The target is a DNA recombination and repair protein Rad51-like C-terminal domain-containing protein from Chloroflexota.

Target sequence, possibly a single domain: MDGSLQLSPRQLHLVLAPHRAQRQMMTVLTARLAVTGQVRLVDAGNCFDGYGLARQLRQQTSYWQAALERVSVARAFTCYQVETLLTESVSGFSPVLVLNLLDTFYDENVKLSERLRLLEVSLAELRRLCRAASVAVSASLPARGQPGELLEILAGAAGQVWSFEEPQPAEPLRLF

Starting nanobody, numbered sequentially along the chain: EVQLVESGGGLVQAGGSLRLSCVASGITSSNYFMAWYRQPPGNERDWVATIINDVIAYADSVKGRFTVSRDNAKNTLYLQMNSLEPEDTATYYCWDIRRKIWGQGTLVTVSS

Modelled complex:
């Protein structure tokens, strides 16, 4: 099933996947939601795929241009901008999708303690938005040299986590 | 109350292997969000690996040498440590991400 990601009310959903898989999965989800209503995207990690979105929409509706126009996109280039965009997002019923949330938080030019603080504030804002809207975020595993704590905090705040690996088996070898 | 108990630590020669266990009591059976950390003597705790359901991330220093696995029936998280180096000497802790609970730790000493 091609993105049977069903959003439940009042909880944060996490798509944990490598960047290419995130891009594909979040594009499919965006298209599905945009068929019936407005969708608010925050692209926090150069993950938005406008051409892919248009292609997905054409497969789902003859009114794909109107559906595409229902998708608003804001881009963040720093973890401070992620926090600001989420704080400024108005409560409402339109779904909120944050693409590749942790990408700017993996920027070592900001102290880890500050990145952790900004993530906690961002998650508090995502929880606020969850009260009225369906909310999903995507993220990758930590890249080379990146701390695991950021992913742990995000995963801990999510009510539902969908995790995907590329390419290997999901479980490491068991030795018992 | 949830408790985490690590075991399997000990003294091992460089190049050797150990398997650590982290047994959880009072754990829910829903999602599985756990991690391994280690604290070298005189230093702060360092991240080793995180498991979120079926997805595992490793710190660069252990990637390829350490493997995380789990046995849900026993509520046990494992850390298989191969090709151990003296720099791996530390007290190893498991961490329950959602409950924010540390185990008491198990000491691993790797001799040259």
């Amino acid at each position: 099933m091609d993105g049977s990601l069903q959003l439940s009310p009042r909880q944060l959903h996490l798509v944990l996947a490598p960047h290419r898989a995130q891009r594909q999965m979040m594009t499919v989800l965006t298209a599905r939601l945009a068929v019936t209503g407005q969708v608010r995207l925050v692209d926090a990690g150069n993950c938005f795929d406008g051409y892919g979105l248009a292609r997905q929409l054409r497969q789902q509706t003859s009114y794909w241009q109107a559906a595409l126009e229902r998708v608003s996109v804001a881009r963040a280039f720093t973890c401070y901008q992620v926090e600001t965009l989420l704080t400024e997002s108005v409560s409402g019923f339109s779904p909120v999708l944050v693409l590749n949330l942790l990408d700017t938080f993996y920027d070592e030019n900001v102290k880890l303690s500050e990145r952790l603080r900004l993530l906690e504030v961002s998650l508090a804002e995502l929880r606020r938005l969850c009260r009225a809207a369906s909310v999903a975020v995507s993220a990758s595993l930590p890249a080379r040299g990146q701390p695991g704590e950021l992913l742990e905090i995000l995963a801990g705040a999510a009510g539902q986590v969908w995790s995907f690996e590329e390419p290997q088996p999901a479980e490491p070898l068991r030795l018992f | 109350e949830v408790q985490l108990v690590e075991s399997g630590g000990g003294l091992v020669q460089a190049g050797g292997s150990l398997r650590l266990s982290c047994v959880a009591s009072g754990i829910t059976s829903s999602n599985y969000f756990m991690a391994w950390y280690r604290q070298p003597p005189g230093n702060e705790r360092d991240w080793v690996a995180t498991i979120i359901n079926d997805v595992i991330a490793y710190a660069d220093s252990v990637k390829g040498r350490f493997t995380v696995s789990r046995d849900n029936a026993k509520n046990t998280l494992y850390l298989q440590m191969n090709s151990l180096e003296p720099e791996d000497t530390a007290t190893y802790y498991c961490w329950d991400i959602r409950r924010k609970i540390w185990g008491q730790g198990t000491l691993v000493t790797v001799s040259s």

All structures and binding outcomes here are computational predictions, and none has been measured.

## Round 1: T50Q and I52L

Editing the starting nanobody, our first template, with T50Q and I52L is predicted to impair binding severely. Both positions are in CDR2. T50 hydrogen-bonds to and packs against target E152, while I52 rests on the target's hydrophobic L16, L151 and A155. The variant cannot be placed reliably on the target. A longer polar side chain or a differently branched aliphatic one could spoil a close fit, but either edit may be responsible.

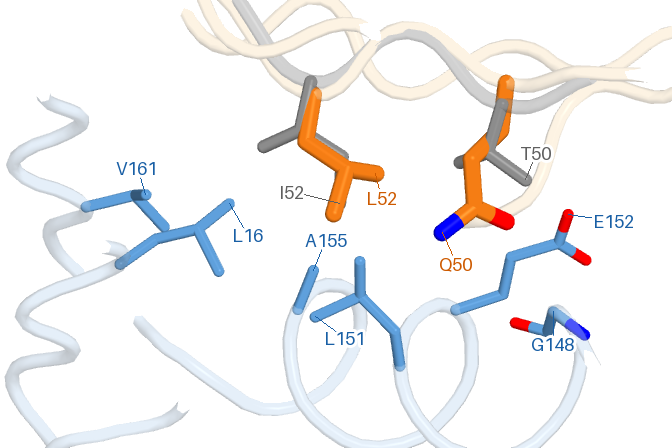
T50Q and I52L overlaid on the template's pose near target L16, L151, E152 and A155, with old side chains gray, new ones orange and target residues blue. The close-ups each come from a single predicted structure, whose polar contacts are dashed; the text counts only contacts that most of the models share.

## Round 2: A57I and I97Q

With A57I in CDR2 and I97Q in CDR3, the predicted effect is strongly negative. In the template, the small A57 lies against target P142, and I97 against target E152. Glutamine could in principle hydrogen-bond to that glutamate, but the variant has no dependable binding mode. Crowding at 57 and lost nonpolar packing at 97 are both possible causes.

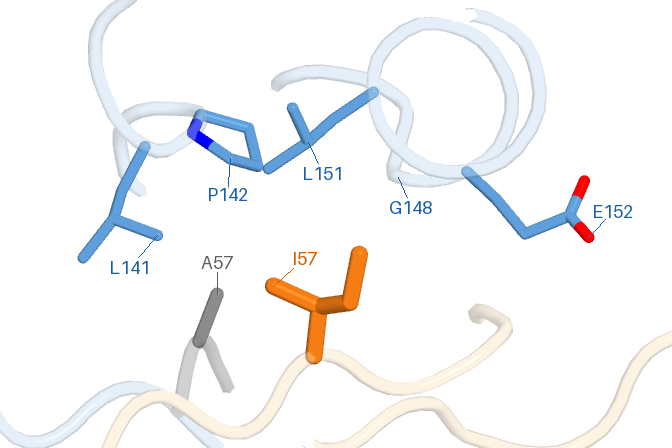
A57I with target L141, P142, G148, L151 and E152.

## Round 3: V55A

V55A, in CDR2, is predicted to improve binding. Valine touches target L16, L141, S163, F164 and E165, whereas alanine keeps only L141. Losing contacts does not itself explain a gain, though a smaller side chain may let the loop settle more comfortably. V55A goes into the template.

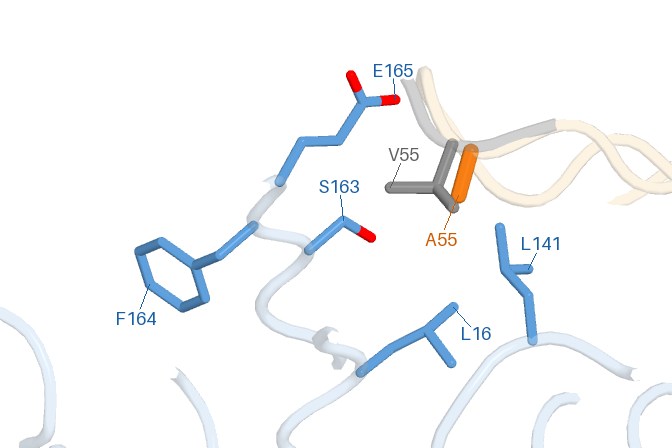
V55A with target L16, L141, S163, F164 and E165.

## Round 4: A35Y and A55S

The modelled interface deteriorates sharply with A35Y and A55S. A35, in CDR1, only grazes target E152, and A55 sits against target L141. No convincing complex emerges. Tyrosine may be too bulky at 35, or serine's hydroxyl may be a poor neighbour for leucine. The template keeps both alanines.

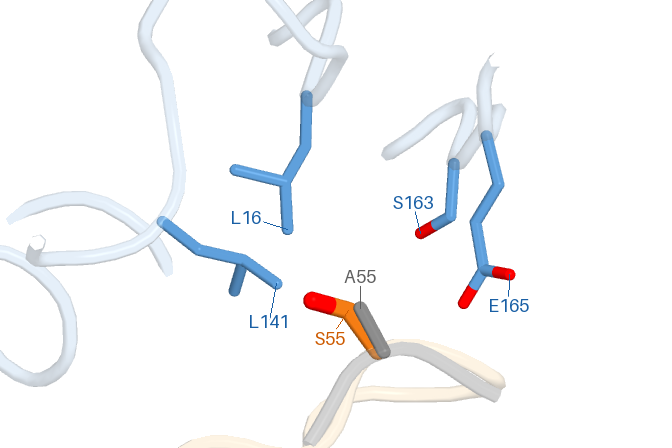
A55S overlaid on the template's pose, with target L16, L141, S163 and E165.

## Round 5: I56F and I97Q

Pairing I56F in CDR2 with I97Q is predicted to impair binding greatly. I56 has only marginal contact with target L141, while I97 packs against target E152, and the variant's placement is uncertain. I97Q has now appeared in two unfavorable pairs, which casts suspicion on it without isolating it.

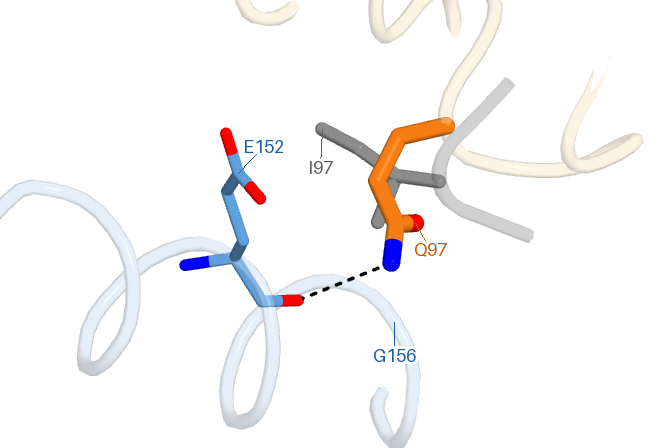
I97Q with target E152 and G156.

## Round 6: N53G and I56F

For N53G and I56F, both in CDR2, the predicted effect is heavily negative. The original side chains hardly reach the target: N53 brushes its V161 and S163, and I56 its L141. Even so, the variant has no reliable pose. Those faint contacts explain little, so perhaps glycine's flexibility or phenylalanine's bulk disturbs the loop's shape.

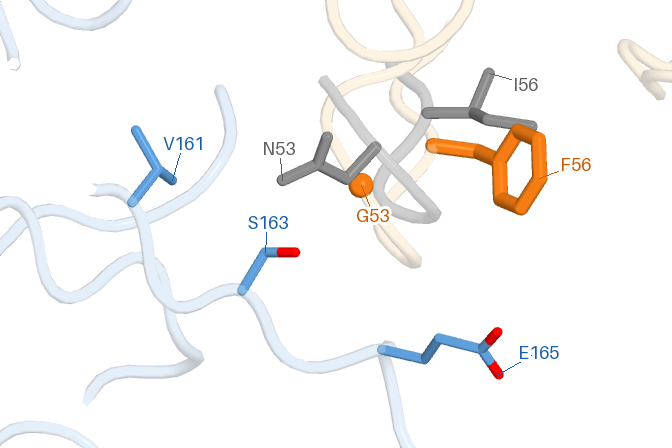
N53G and I56F with target V161, S163 and E165.

## Round 7: I97H and R98T

The CDR3 edits I97H and R98T are predicted to impair binding by a wide margin. The template has I97 against target E152 and R98 hydrogen-bonded to the backbone of target A158. The variant finds no well-defined position. Threonine probably lacks arginine's reach, but histidine also changes the shape and polarity at 97, so the blame cannot be assigned.

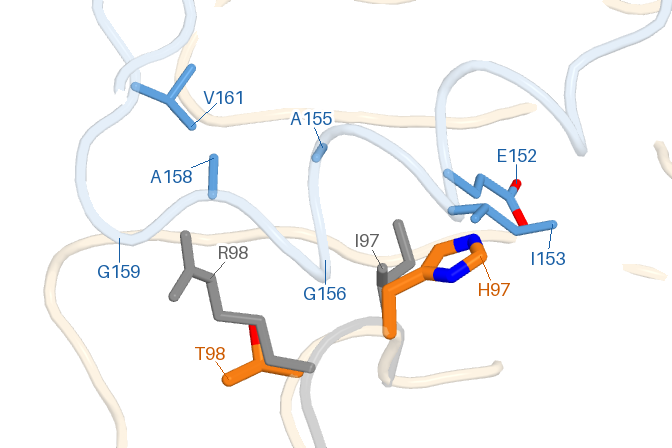
I97H and R98T overlaid on the template's pose, with target E152, A155, G156 and A158.

## Round 8: D54P

D54P, in CDR2, leaves predicted binding about the same. Aspartate just skims target E165, while proline packs along target S163, F164 and E165. The backbone of binder I52 also gains a hydrogen bond to target S163. These extra contacts bring no clear benefit here, and the template retains D54.

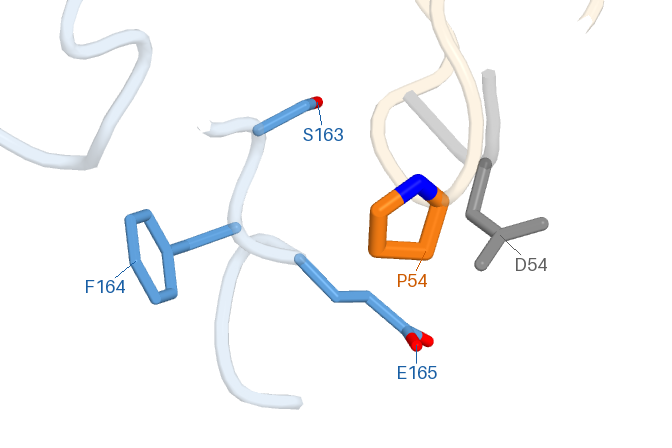
D54P with target S163, F164 and E165.

## Round 9: Y32F and F33M

The modelled interface improves with Y32F and F33M in CDR1. Position 32 makes no consistent target contact as either residue. At 33, methionine covers target A155 and V161, just as phenylalanine does. Its flexible chain may fit this hydrophobic patch better, but the unchanged contacts do not establish that, and Y32F could act indirectly. Both edits join V55A in the template.

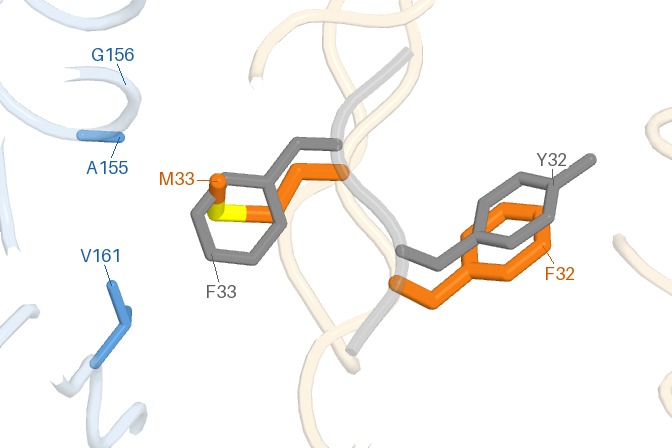
Y32F and F33M with target A155, G156 and V161.

## Round 10: R98L

R98L on its own has a strongly negative predicted effect. Leucine's side chain cannot replace arginine's hydrogen bond to the backbone of target A158. The nanobody shifts, and L98 ends up against target A124. Framework contacts go too, as binder Y37 leaves target E149 and binder W47 leaves target P147. This suggests that R98 helps hold the whole binder in position, and it stays in the template.

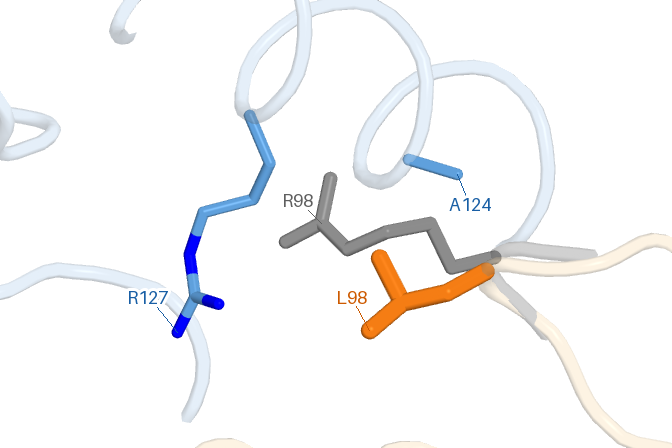
R98L with target A124 and R127, the old binder overlaid on the new pose.

## Round 11: D54G

Predicted binding is essentially unchanged by D54G. In the current template D54 lightly touches target S163, and glycine makes a similarly slight contact with target E165. The aspartate side chain seems to contribute little, and the edit is not carried forward.

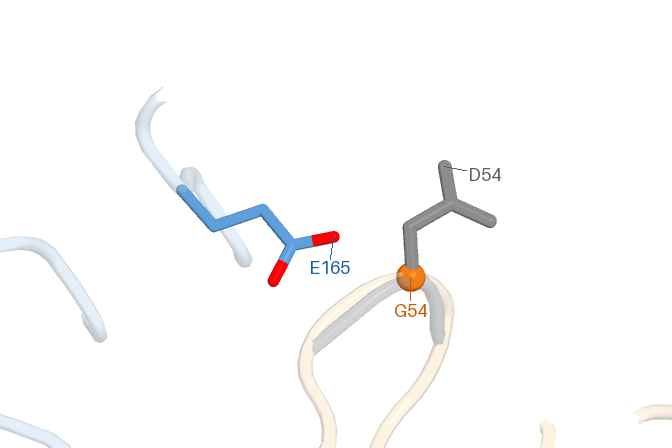
D54G with target E165.

## Round 12: T50I and A57V

Together, T50I and A57V are predicted to impair binding drastically. V57 keeps the contacts that A57 has with target L141 and P142. I50, lacking threonine's hydroxyl, loses both the hydrogen bond and the packing with target E152 and meets target G148 instead.

The framework contacts rearrange as well. Binder W47 loses target P147 and its own hydrogen bond to target E152, which binder W95 now bonds to. Binder Y37 loses target E149, and binder D46 comes close to that like-charged residue. Disruption around position 50 is a plausible cause, although A57V cannot be cleared.

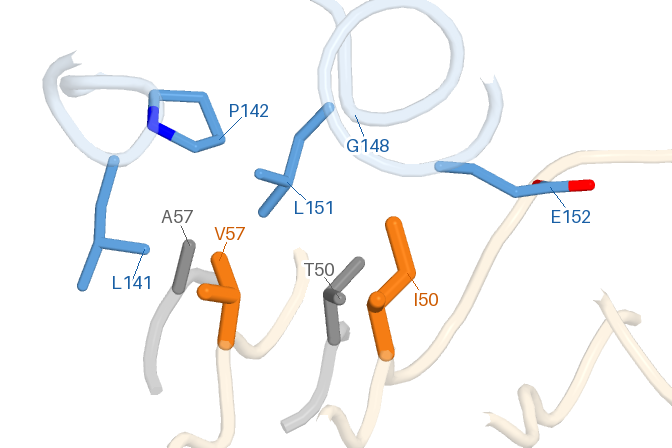
T50I and A57V with target L141, P142, G148, L151 and E152.

## Round 13: N31P and D54P

The predicted effect of N31P with D54P is positive. In CDR1, N31's hydrogen bond to the backbone of target V161 gives way to proline packing on that residue. P54 again lies along target S163, F164 and E165, where aspartate makes little contact. Binder R98 also picks up a hydrogen bond to the backbone of target G156.

Prolines restrict the backbone and may steady these loops. D54P alone was neutral on an earlier template, so the gain could come from N31P or from the combination. Both enter the template.

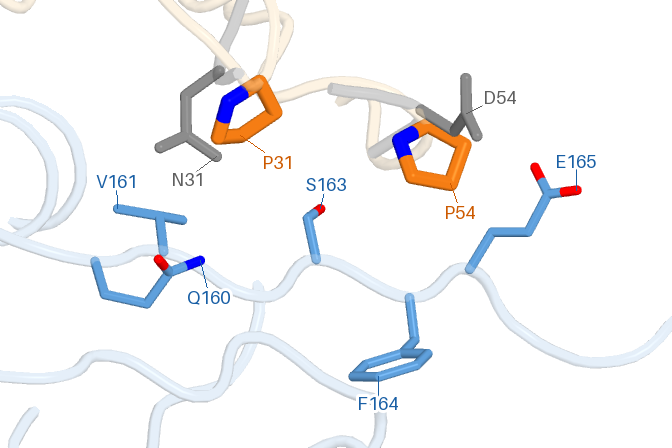
N31P and D54P with target V161, S163, F164 and E165.

## Round 14: P31M and I97P

With P31M and I97P, the modelled interface deteriorates badly. P31 packs on target V161 and I97 on target E152, but the variant cannot be positioned with confidence. Methionine relaxes a backbone restraint in CDR1, while proline imposes one next to binder R98, and either could be disruptive.

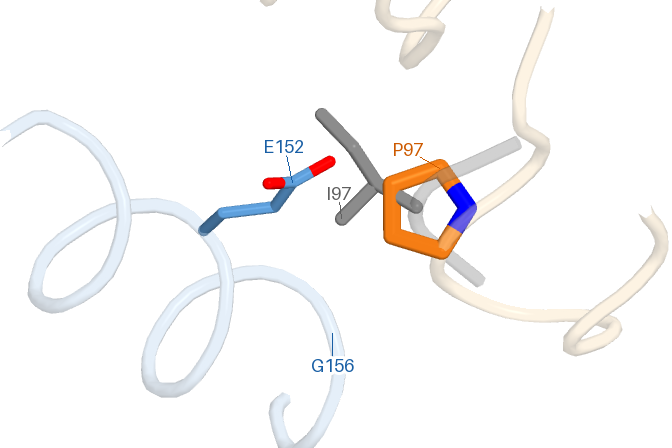
I97P with target E152 and G156.

## Round 15: T50R

T50R is predicted to impair binding substantially. Like threonine, arginine packs against target E152, and it forms a salt bridge there plus a hydrogen bond to the backbone of target G148. However, binder Y37 loses its packing on target E149 and E152, and binder W47 comes off target P147. The long side chain apparently displaces its neighbours, costing more than the charge pair returns. T50 stays.

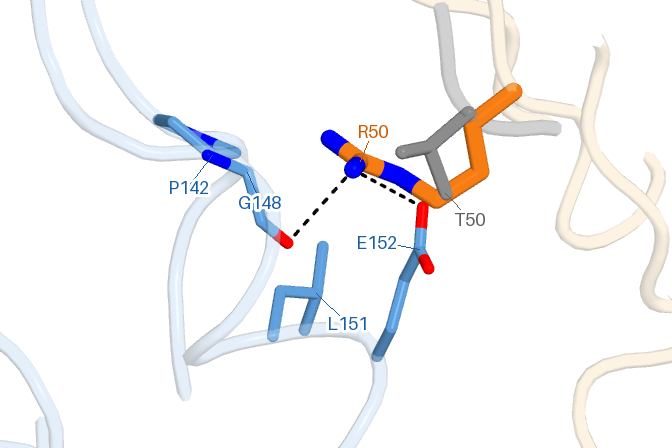
T50R with target P142, G148, L151 and E152.

## Round 16: I52M and A57Y

Combining I52M and A57Y gives a large negative predicted effect. The template's I52 packs on target L16 and L151 and hydrogen-bonds through its backbone to target S163, while A57 fits against target L141 and P142. The variant yields no trustworthy pose. Tyrosine may overfill the space at 57, or methionine may fit less well than branched isoleucine.

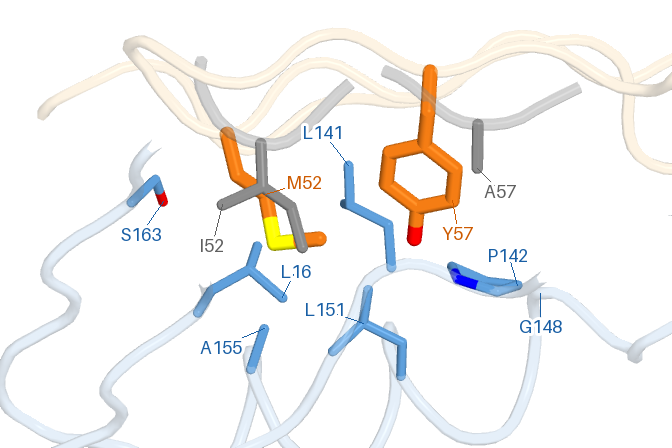
I52M and A57Y with target L16, L141, P142, L151 and S163.

## Round 17: R98I

The modelled interface deteriorates severely with R98I. Arginine hydrogen-bonds to the backbone of target G156 and A158, which an isoleucine side chain cannot do, and the variant has no settled placement. Together with R98L, this points to a need for a long hydrogen-bond donor.

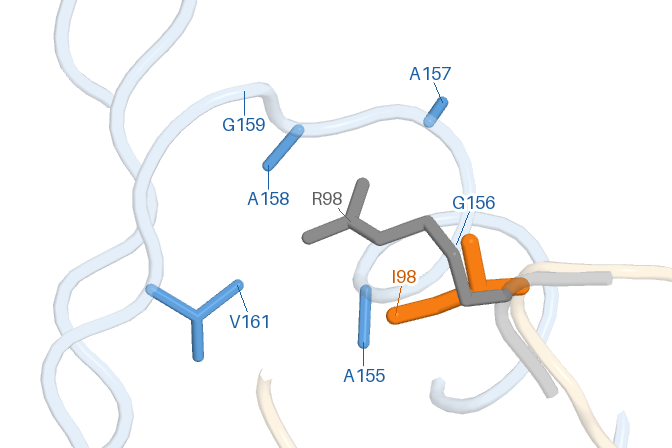
R98I overlaid on the template's pose, with target A155, G156, A158 and G159.

## Round 18: P54K

P54K is predicted to impair binding. Proline's packing along target S163, F164 and E165 dwindles to glancing contacts with S163 and E165, with no salt bridge to the glutamate. Binder I52 loses its backbone hydrogen bond to target S163, though binder W47 gains contact with target P142. Proline may support the loop in this template, even though aspartate and glycine did about equally well earlier. P54 is kept.

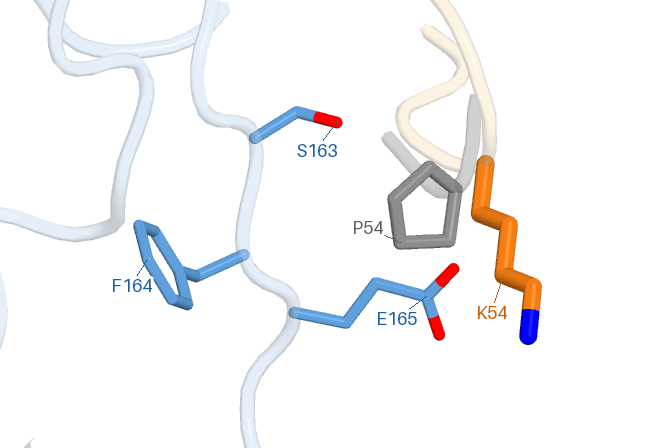
P54K with target S163, F164 and E165.

## The best design and what the target wants

The best design is the template from round 13, carrying N31P, Y32F, F33M, D54P and V55A. Its interface is modelled with confidence, and it is predicted to bind far better than the starting nanobody.

Final sequence: EVQLVESGGGLVQAGGSLRLSCVASGITSSPFMMAWYRQPPGNERDWVATIINPAIAYADSVKGRFTVSRDNAKNTLYLQMNSLEPEDTATYYCWDIRRKIWGQGTLVTVSS

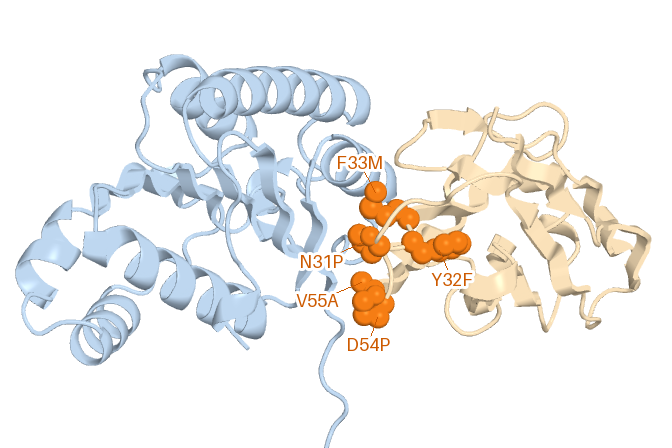
The whole final complex, with the target pale blue, the binder pale orange and side chains that differ from the start as orange spheres.

The predictions favor surrounding target E152, on a helix, with neutral hydrogen-bond donors and close packing. Binder Y37, W47 and T50 supply the hydrogen bonds, and I97 packs alongside. Position 50 appears to need something small and polar. Binder R98 offers a long donor to the backbone of target G156 and A158, while framework D60, never edited, contacts target R144 and G145.

Elsewhere, the predictions favor nonpolar side chains of modest size: binder P31 and M33 at target V161, I52 at target L16 and L151, and alanines at 55 and 57 beside target L141. Binder P54 follows target S163 to E165, although its benefit seems to depend on the surrounding sequence.

The clearest things to avoid are aliphatic replacements for R98, arginine at 50 and lysine in place of P54. Larger side chains at 35, 56 and 57, and replacements at 52, 53 and 97, also look risky, but were tried only in pairs. Above all, the predictions favor preserving the framework's packing on target P147 and E149, whose loss repeatedly accompanies large setbacks, even when the edit adds a salt bridge.